Scientist: The target is a MIP18 family-like domain-containing protein from Betaproteobacteria: MTKEAAAASDRSALDEEQVRDVLRQVIDPEVGRDIVSLGLVYRVEVAPGSLVIEMTMTSPACPMGDMIVDDVHAALARVLPDTIGPDIRLVWEPPWNPSMMDEATKQHFGWTPE

The starting antibody Fv, numbered sequentially along each chain, is: VH: QVQLVQSGAEVKKPGASVKVSCKASGYTFTSQIINWMRQAPGQGLEWMGWISAVSGYTTYADKFQGRVTFTLDTSISTAYMELSRLRSDDTAVYYCARIPGLDDLVTGLGIWGQGTLVTVSS VL: DVVMTQSPLSLPVTLGQPASISCRSSQSLKEILGVIFLHWYLQKPGQSPQLLIYEVSNRFSGVPDRFSGSGSGTDFTLKISRVEAEDVGVYYCMQRQGLRSTFGQGTKLEIK

Predicted structure:
Amino acid sequence: MTKEAAAASDRSALDEEQVRDVLRQVIDPEVGRDIVSLGLVYRVEVAPGSLVIEMTMTSPACPMGDMIVDDVHAALARVLPDTIGPDIRLVWEPPWNPSMMDEATKQHFGWTPE
Amino acid sequence: QVQLVQSGAEVKKPGASVKVSCKASGYTFTSQIINWMRQAPGQGLEWMGWISAVSGYTTYADKFQGRVTFTLDTSISTAYMELSRLRSDDTAVYYCARIPGLDDLVTGLGIWGQGTLVTVSS
Amino acid sequence: DVVMTQSPLSLPVTLGQPASISCRSSQSLKEILGVIFLHWYLQKPGQSPQLLIYEVSNRFSGVPDRFSGSGSGTDFTLKISRVEAEDVGVYYCMQRQGLRSTFGQGTKLEIK
Repeated sequence: MTKEAAAASDRSALDEEQVRDVLRQVIDPEVGRDIVSLGLVYRVEVAPGSLVIEMTMTSPACPMGDMIVDDVHAALARVLPDTIGPDIRLVWEPPWNPSMMDEATKQHFGWTPE
Repeated sequence: QVQLVQSGAEVKKPGASVKVSCKASGYTFTSQIINWMRQAPGQGLEWMGWISAVSGYTTYADKFQGRVTFTLDTSISTAYMELSRLRSDDTAVYYCARIPGLDDLVTGLGIWGQGTLVTVSS
Repeated sequence: DVVMTQSPLSLPVTLGQPASISCRSSQSLKEILGVIFLHWYLQKPGQSPQLLIYEVSNRFSGVPDRFSGSGSGTDFTLKISRVEAEDVGVYYCMQRQGLRSTFGQGTKLEIK
């Protein structure tokens, strides 16, 4: 069995974009937008047997941190094999800013560069 | 079409508990925040709290802390509100509500259940 | 919690005339991403509440342009430029700050 044949048969494996699609289920309850659209997901690293997610909040004082981390774990648990425990890391560098939002979200909030 | 359908009217005695259900259709239940409100007869709306349909994380208004519990059954896309140690002034219509779907840029509660009348009388 | 105070609580209006409803918060509502999460709802007789205005001034889908919202800080206003019969009901403002929300007491709009 070649590695390519084994990889082609493993439909439970997620790539980075599929992980981001799952994370779109997680909504910031104050803002009413998902954490991917808000630009809160900085890095998704998929490797054999592991998943690392670096993410942030709109500020270090954000009261939603525990809820959002719980939601991330729950959303991923529904789609990951039980052999993968995702490593969810809250990071504060670089500090989040509105330019990190996707284009539809920027337009919604009337944000323009400058 | 996204809908929230609530359980039917209930009549309870003081000291009992009530459990109101809110069943979602037309979307993935696990991607939304479900808010609970109530409205006593002839009175205004009162926010009771919310539950994440993703993790079950809850927030309760101070007035209801200790008497209300929000829960989920994700296998049937249903959220529950249970209120214990009922008093006559808990007589109200109870509502569940959420923001519209993920592709909408709407941040207000755009989708409401039809309401559930709970009557508490001796 | 933030207390939301509406005025007037009862608003009789002649058909075709303008109406204005005030909502005041007990503390200044924070701007988050340049917006204030202050929303307006209408509850028509015998119905569930329905969203009219979100984020102070944005009309929800299907809401006629005779409805408008404005305000900042502690003072918010809903205006109806020309009242129609289907506008009868109770109007509520609602704020969301952090994890918590509160409603105003409601303003009952009636046709004279």

All structures and binding effects discussed here are computed rather than measured.

VH A53 only grazes target R78. Is the VH A53→P candidate predicted to bind more poorly than the starting design?

Colleague: No, predicted binding is comparable, so the starting design remains the current lead. Proline also just grazes R78, suggesting little changes at the interface.

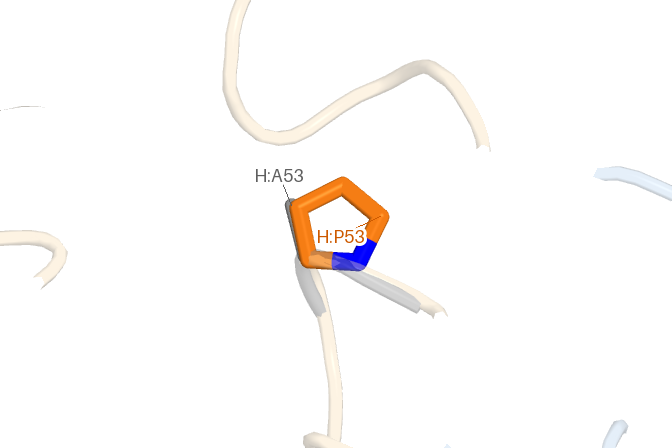
VH A53→P, with the old side chain gray and the new orange; target residues, blue in close-ups, are too distant to appear here. These views use one predicted model apiece and draw its polar contacts as dashes; the text follows the consensus of the predictions, so the two can differ.

Scientist: VH L105 rests against target R33 and H108, with a backbone hydrogen bond to H108, while VL L99 touches target M64. Does VH L105→F + VL L99→G weaken the interaction?

Colleague: No, the modelled interaction tightens, making this the current lead. The phenylalanine reaches target A104 and T105 as well as R33 and H108, though without the hydrogen bond. Glycine largely lets go of M64, which VH W50 now touches. The broad ring may cover the target helix better, but neither swap is tested alone.

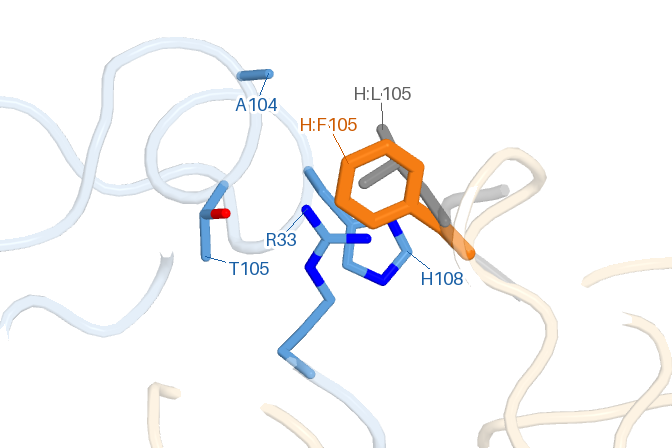
VH L105→F beside target R33, A104, T105 and H108.

Scientist: VH Y57 lies against target D66 and M67, and the VL G98 backbone hydrogen-bonds to target E30. What does VH Y57→N + VL G98→N do to binding?

Colleague: Predicted binding strength drops sharply. VH N57 keeps M67 and hydrogen-bonds to target D70 but loses D66, and VH S55 loses its backbone bond to target D71. VL N98 keeps its bond and adds target P63, so removing the tyrosine ring seems the likelier cause.

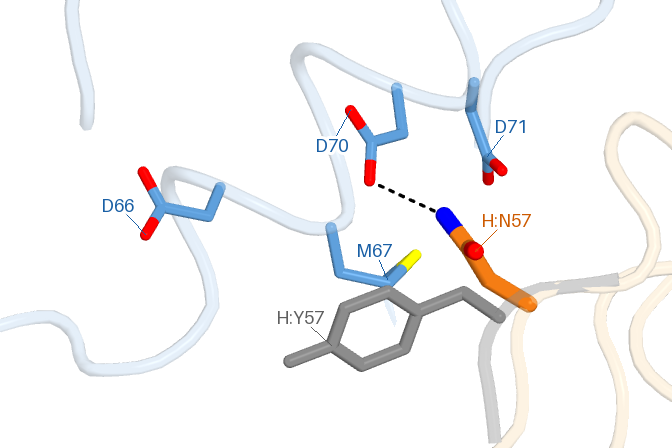
VH Y57→N beside target D66, M67, D70 and D71.

Scientist: VH I33 touches target P29, and VH L102 touches target I27 while its backbone bonds to target R33. VH A53 and VL G98 sit as before. Should we expect poorer binding from VH I33→N + VH A53→P + VH L102→P + VL G98→Q?

Colleague: No, it is predicted to bind more strongly and becomes the current lead. VL Q98 keeps the bond to target E30 and adds P63. VH P102 keeps its bond but loses I27, VH N33 and P53 make only glancing contacts, and VH T30 leaves target R78. Proline might stiffen CDR-H3 usefully, but the contacts alone don't explain the gain.

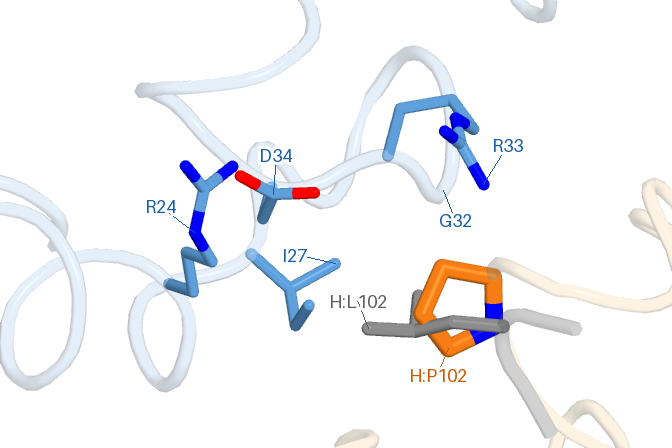
VH L102→P near target I27, G32 and R33.

Scientist: VH S55 nestles against target D70 and D71, hydrogen-bonding to D71 through both side chain and backbone. VH D103 brushes target R33. Does VH S55→Y + VH D103→R weaken the interaction?

Colleague: Yes, the predicted weakening is large, and no reliable bound arrangement emerges. Tyrosine may be too bulky for the serine's niche, and arginine may repel R33.

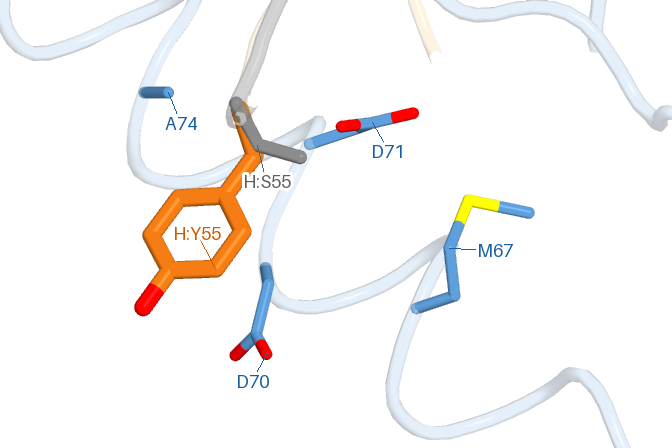
VH S55→Y beside target M67, D70, D71 and A74.

Scientist: VH S55 still holds target D71, VH N33 skims target P29 and M67, VL F37 touches target V31, and VL R96 skims P29. What is the impact of VH N33→P + VH S55→D + VL F37→I + VL R96→F?

Colleague: Computed binding strength falls steeply, and the new contacts are too uncertain to describe. An aspartate beside target D70 and D71 would plausibly be repelled, though any of these swaps could contribute.

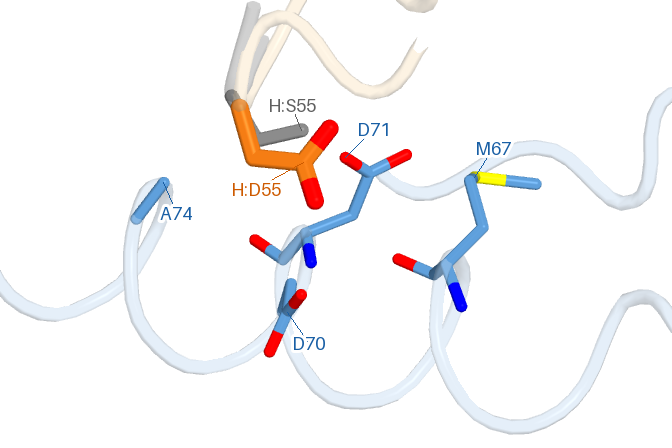
VH S55→D beside target M67, D70, D71 and A74.

Scientist: VH S31 hydrogen-bonds to the target Q25 backbone, and VH S52 to target D71. VH V54 touches D71 and makes a backbone bond to target R78, while VH N33 remains peripheral. Does VH S31→G + VH N33→W + VH S52→G + VH V54→P bind more poorly than the current lead?

Colleague: Yes, far more poorly in the prediction, with no dependable placement on the target. Glycines remove the serine hydroxyls, proline could distort CDR-H2, and tryptophan could crowd the interface.

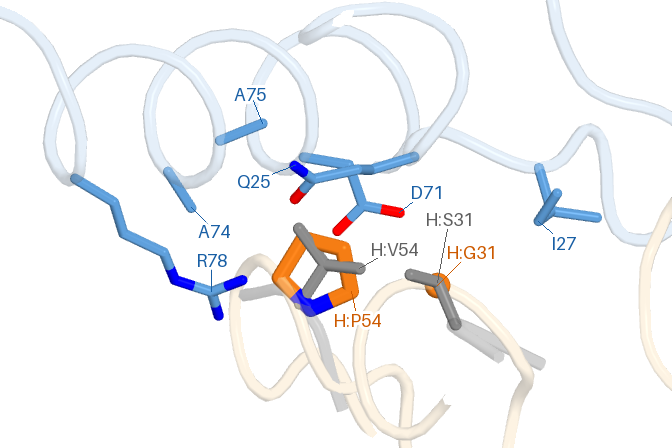
VH V54→P and VH S31→G near target Q25, I27, D71, A75 and R78.

Scientist: VH Y57 covers target D66 and M67, VH D103 brushes target R33, VH F105 spans R33 and the H108 helix, and VL V35 meets target F109. Does VH Y57→P + VH D103→T + VH F105→L + VL V35→A loosen the interaction?

Colleague: Yes, predicted binding is much weaker, and the complex cannot be modelled with confidence. Losing both aromatic rings and shortening the valine probably sacrifices too much packing.

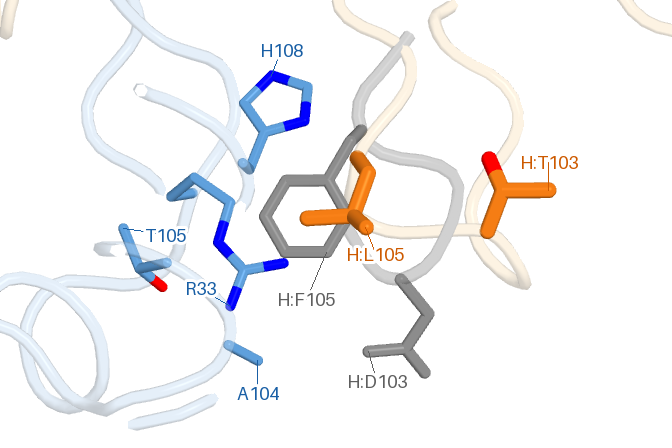
VH F105→L and VH D103→T beside target R33, A104, T105 and H108.

Scientist: In VH I99→L + VH G108→A + VH G110→A + VL N58→K, none of the old residues touches the target consistently. How does binding respond?

Colleague: Predicted binding strength increases, and this becomes the current lead. VH L99 meets target G32, VH Q32 hydrogen-bonds to that glycine's backbone, and VH W50 gains contact with target P29. VL K58 grazes target H108. The alanines make no lasting target contact but might steady CDR-H3, so the credit cannot be divided.

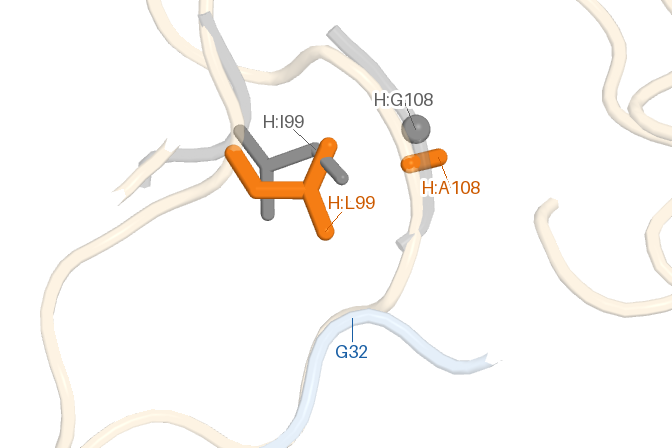
VH I99→L and VH G108→A with target G32.

Scientist: VL K58 grazes target H108. Is the VL K58→T candidate a poorer binder?

Colleague: No, expected binding is comparable, and the current lead keeps lysine. Threonine has no persistent contact, suggesting that light touch matters little.

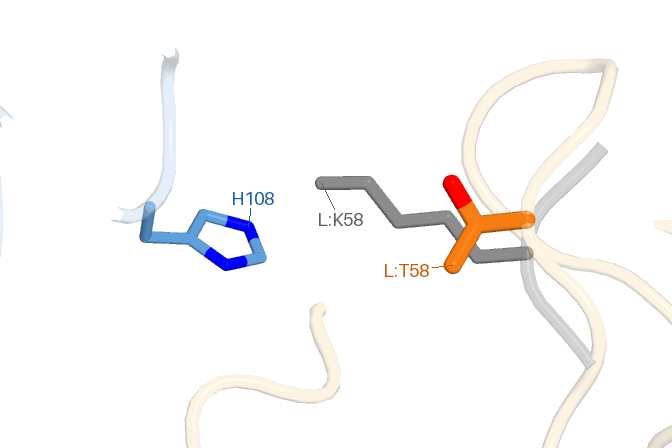
VL K58→T near target H108.

Scientist: VH F105 covers target R33, A104, T105 and H108, now with a backbone bond to H108. VL R96 hydrogen-bonds to the target E30 backbone. Does VH F105→L + VL R96→S weaken the interaction?

Colleague: Yes, the modelled interaction weakens greatly. The binder shifts, leucine loses A104 and T105, and serine hardly reaches E30. Contacts from VH Q32 to target I27 and VL L33 to target M101 also go. Both smaller side chains may lack the necessary reach.

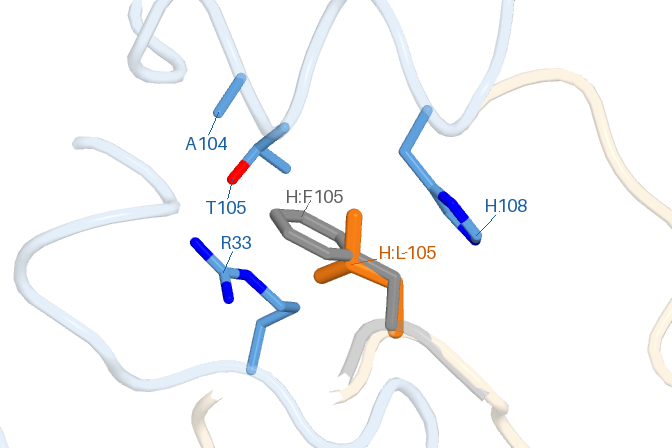
VH F105→L beside target R33, A104, T105 and H108.

Scientist: VL L33 sits among target V31, W96, M101 and F109. What effect does VL L33→I have?

Colleague: Computed binding strength rises, making this the current lead. Isoleucine keeps W96, M101 and F109 but loses V31, while VH T107 gains contact with F109. Branching nearer the backbone may fit this hydrophobic patch better.

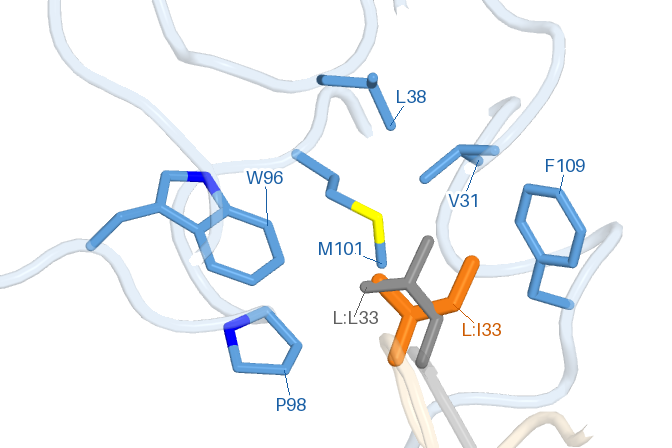
VL L33→I among target V31, W96, M101 and F109.

Scientist: VL F37 leans on target V31. Would VL F37→Y bind less well?

Colleague: Yes, predicted binding is weaker. Tyrosine still touches V31, as VL I33 now does, while VH S31 loses target I27. The cause is unclear, though the added hydroxyl may be unwelcome beside a nonpolar valine.

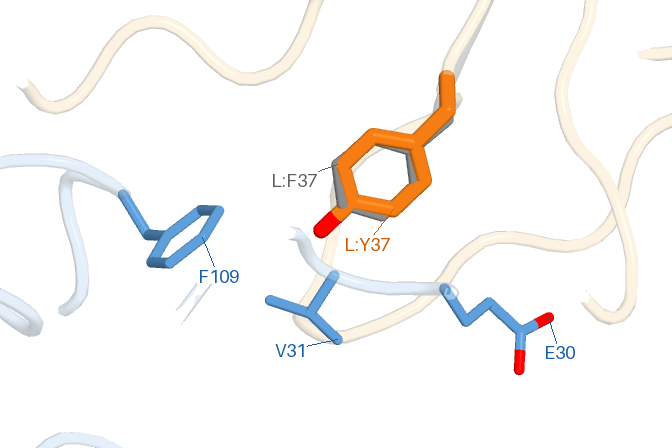
VL F37→Y beside target E30, V31 and F109.

Scientist: VH V54 touches target D71 and A75, with its backbone bond to R78. VL R96 bonds to the backbone of target P29 and E30. Does VH V54→Y + VL R96→S weaken the interaction?

Colleague: Yes, the predicted loss is large. Tyrosine hydrogen-bonds to target Q25 and touches D71 and R78, but loses A75 and the backbone bond. Serine forfeits the arginine's bonds, and VH Q32 and L99 release target G32. Both candidates carrying VL R96→S fare badly, which implicates that swap without isolating it.

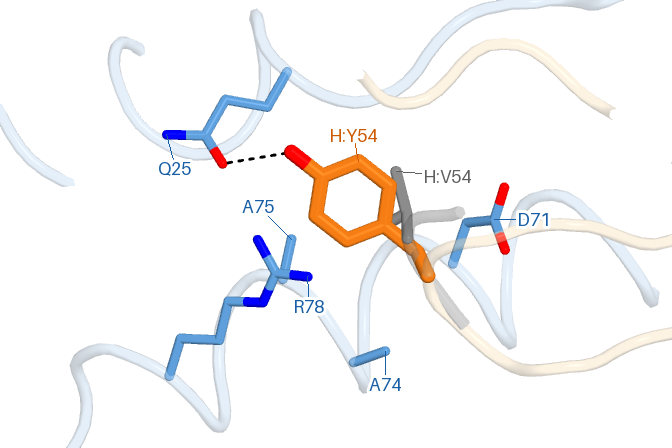
VH V54→Y beside target Q25, D71, A75 and R78.

Scientist: Which design is best overall?

Colleague: The candidate that introduces VL L33→I, predicted to bind far better than the start, with a confidently modelled interface. It carries VH I33→N + A53→P + I99→L + L102→P + L105→F + G108→A + G110→A and VL L33→I + N58→K + G98→Q + L99→G.

Its sequence is: VH: QVQLVQSGAEVKKPGASVKVSCKASGYTFTSQNINWMRQAPGQGLEWMGWISPVSGYTTYADKFQGRVTFTLDTSISTAYMELSRLRSDDTAVYYCARLPGPDDFVTALAIWGQGTLVTVSS VL: DVVMTQSPLSLPVTLGQPASISCRSSQSLKEIIGVIFLHWYLQKPGQSPQLLIYEVSKRFSGVPDRFSGSGSGTDFTLKISRVEAEDVGVYYCMQRQQGRSTFGQGTKLEIK

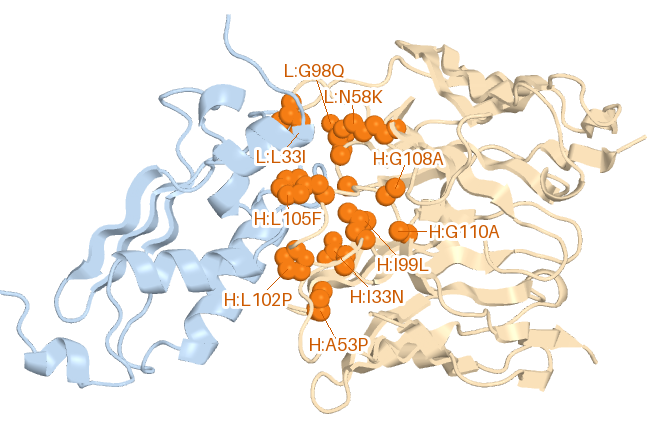
The final complex, with the target pale blue, the binder pale orange and side chains that differ from the start as orange spheres.

Scientist: What does this target want from a binder?

Colleague: Along the target's acidic D66–D71 stretch, the predictions favor small hydrogen-bonding serines at VH 52 and 55, a compact valine at VH 54 and tyrosine at VH 57. They favor an aromatic ring at VH 105 against the target's H108 helix, isoleucine at VL 33 in the hydrophobic patch, and phenylalanine at VL 37. The target's P29–R33 loop is held by hydrogen bonds from VL R96, VH Q32 and the backbones of VH P102, VH D104 and VL Q98.

They disfavor a hydroxyl on the VL 37 ring. Less certainly, since those swaps come in groups, they also disfavor bulk or negative charge at VH 55, losing the rings at VH 57 and 105, and replacing the long arginine at VL 96.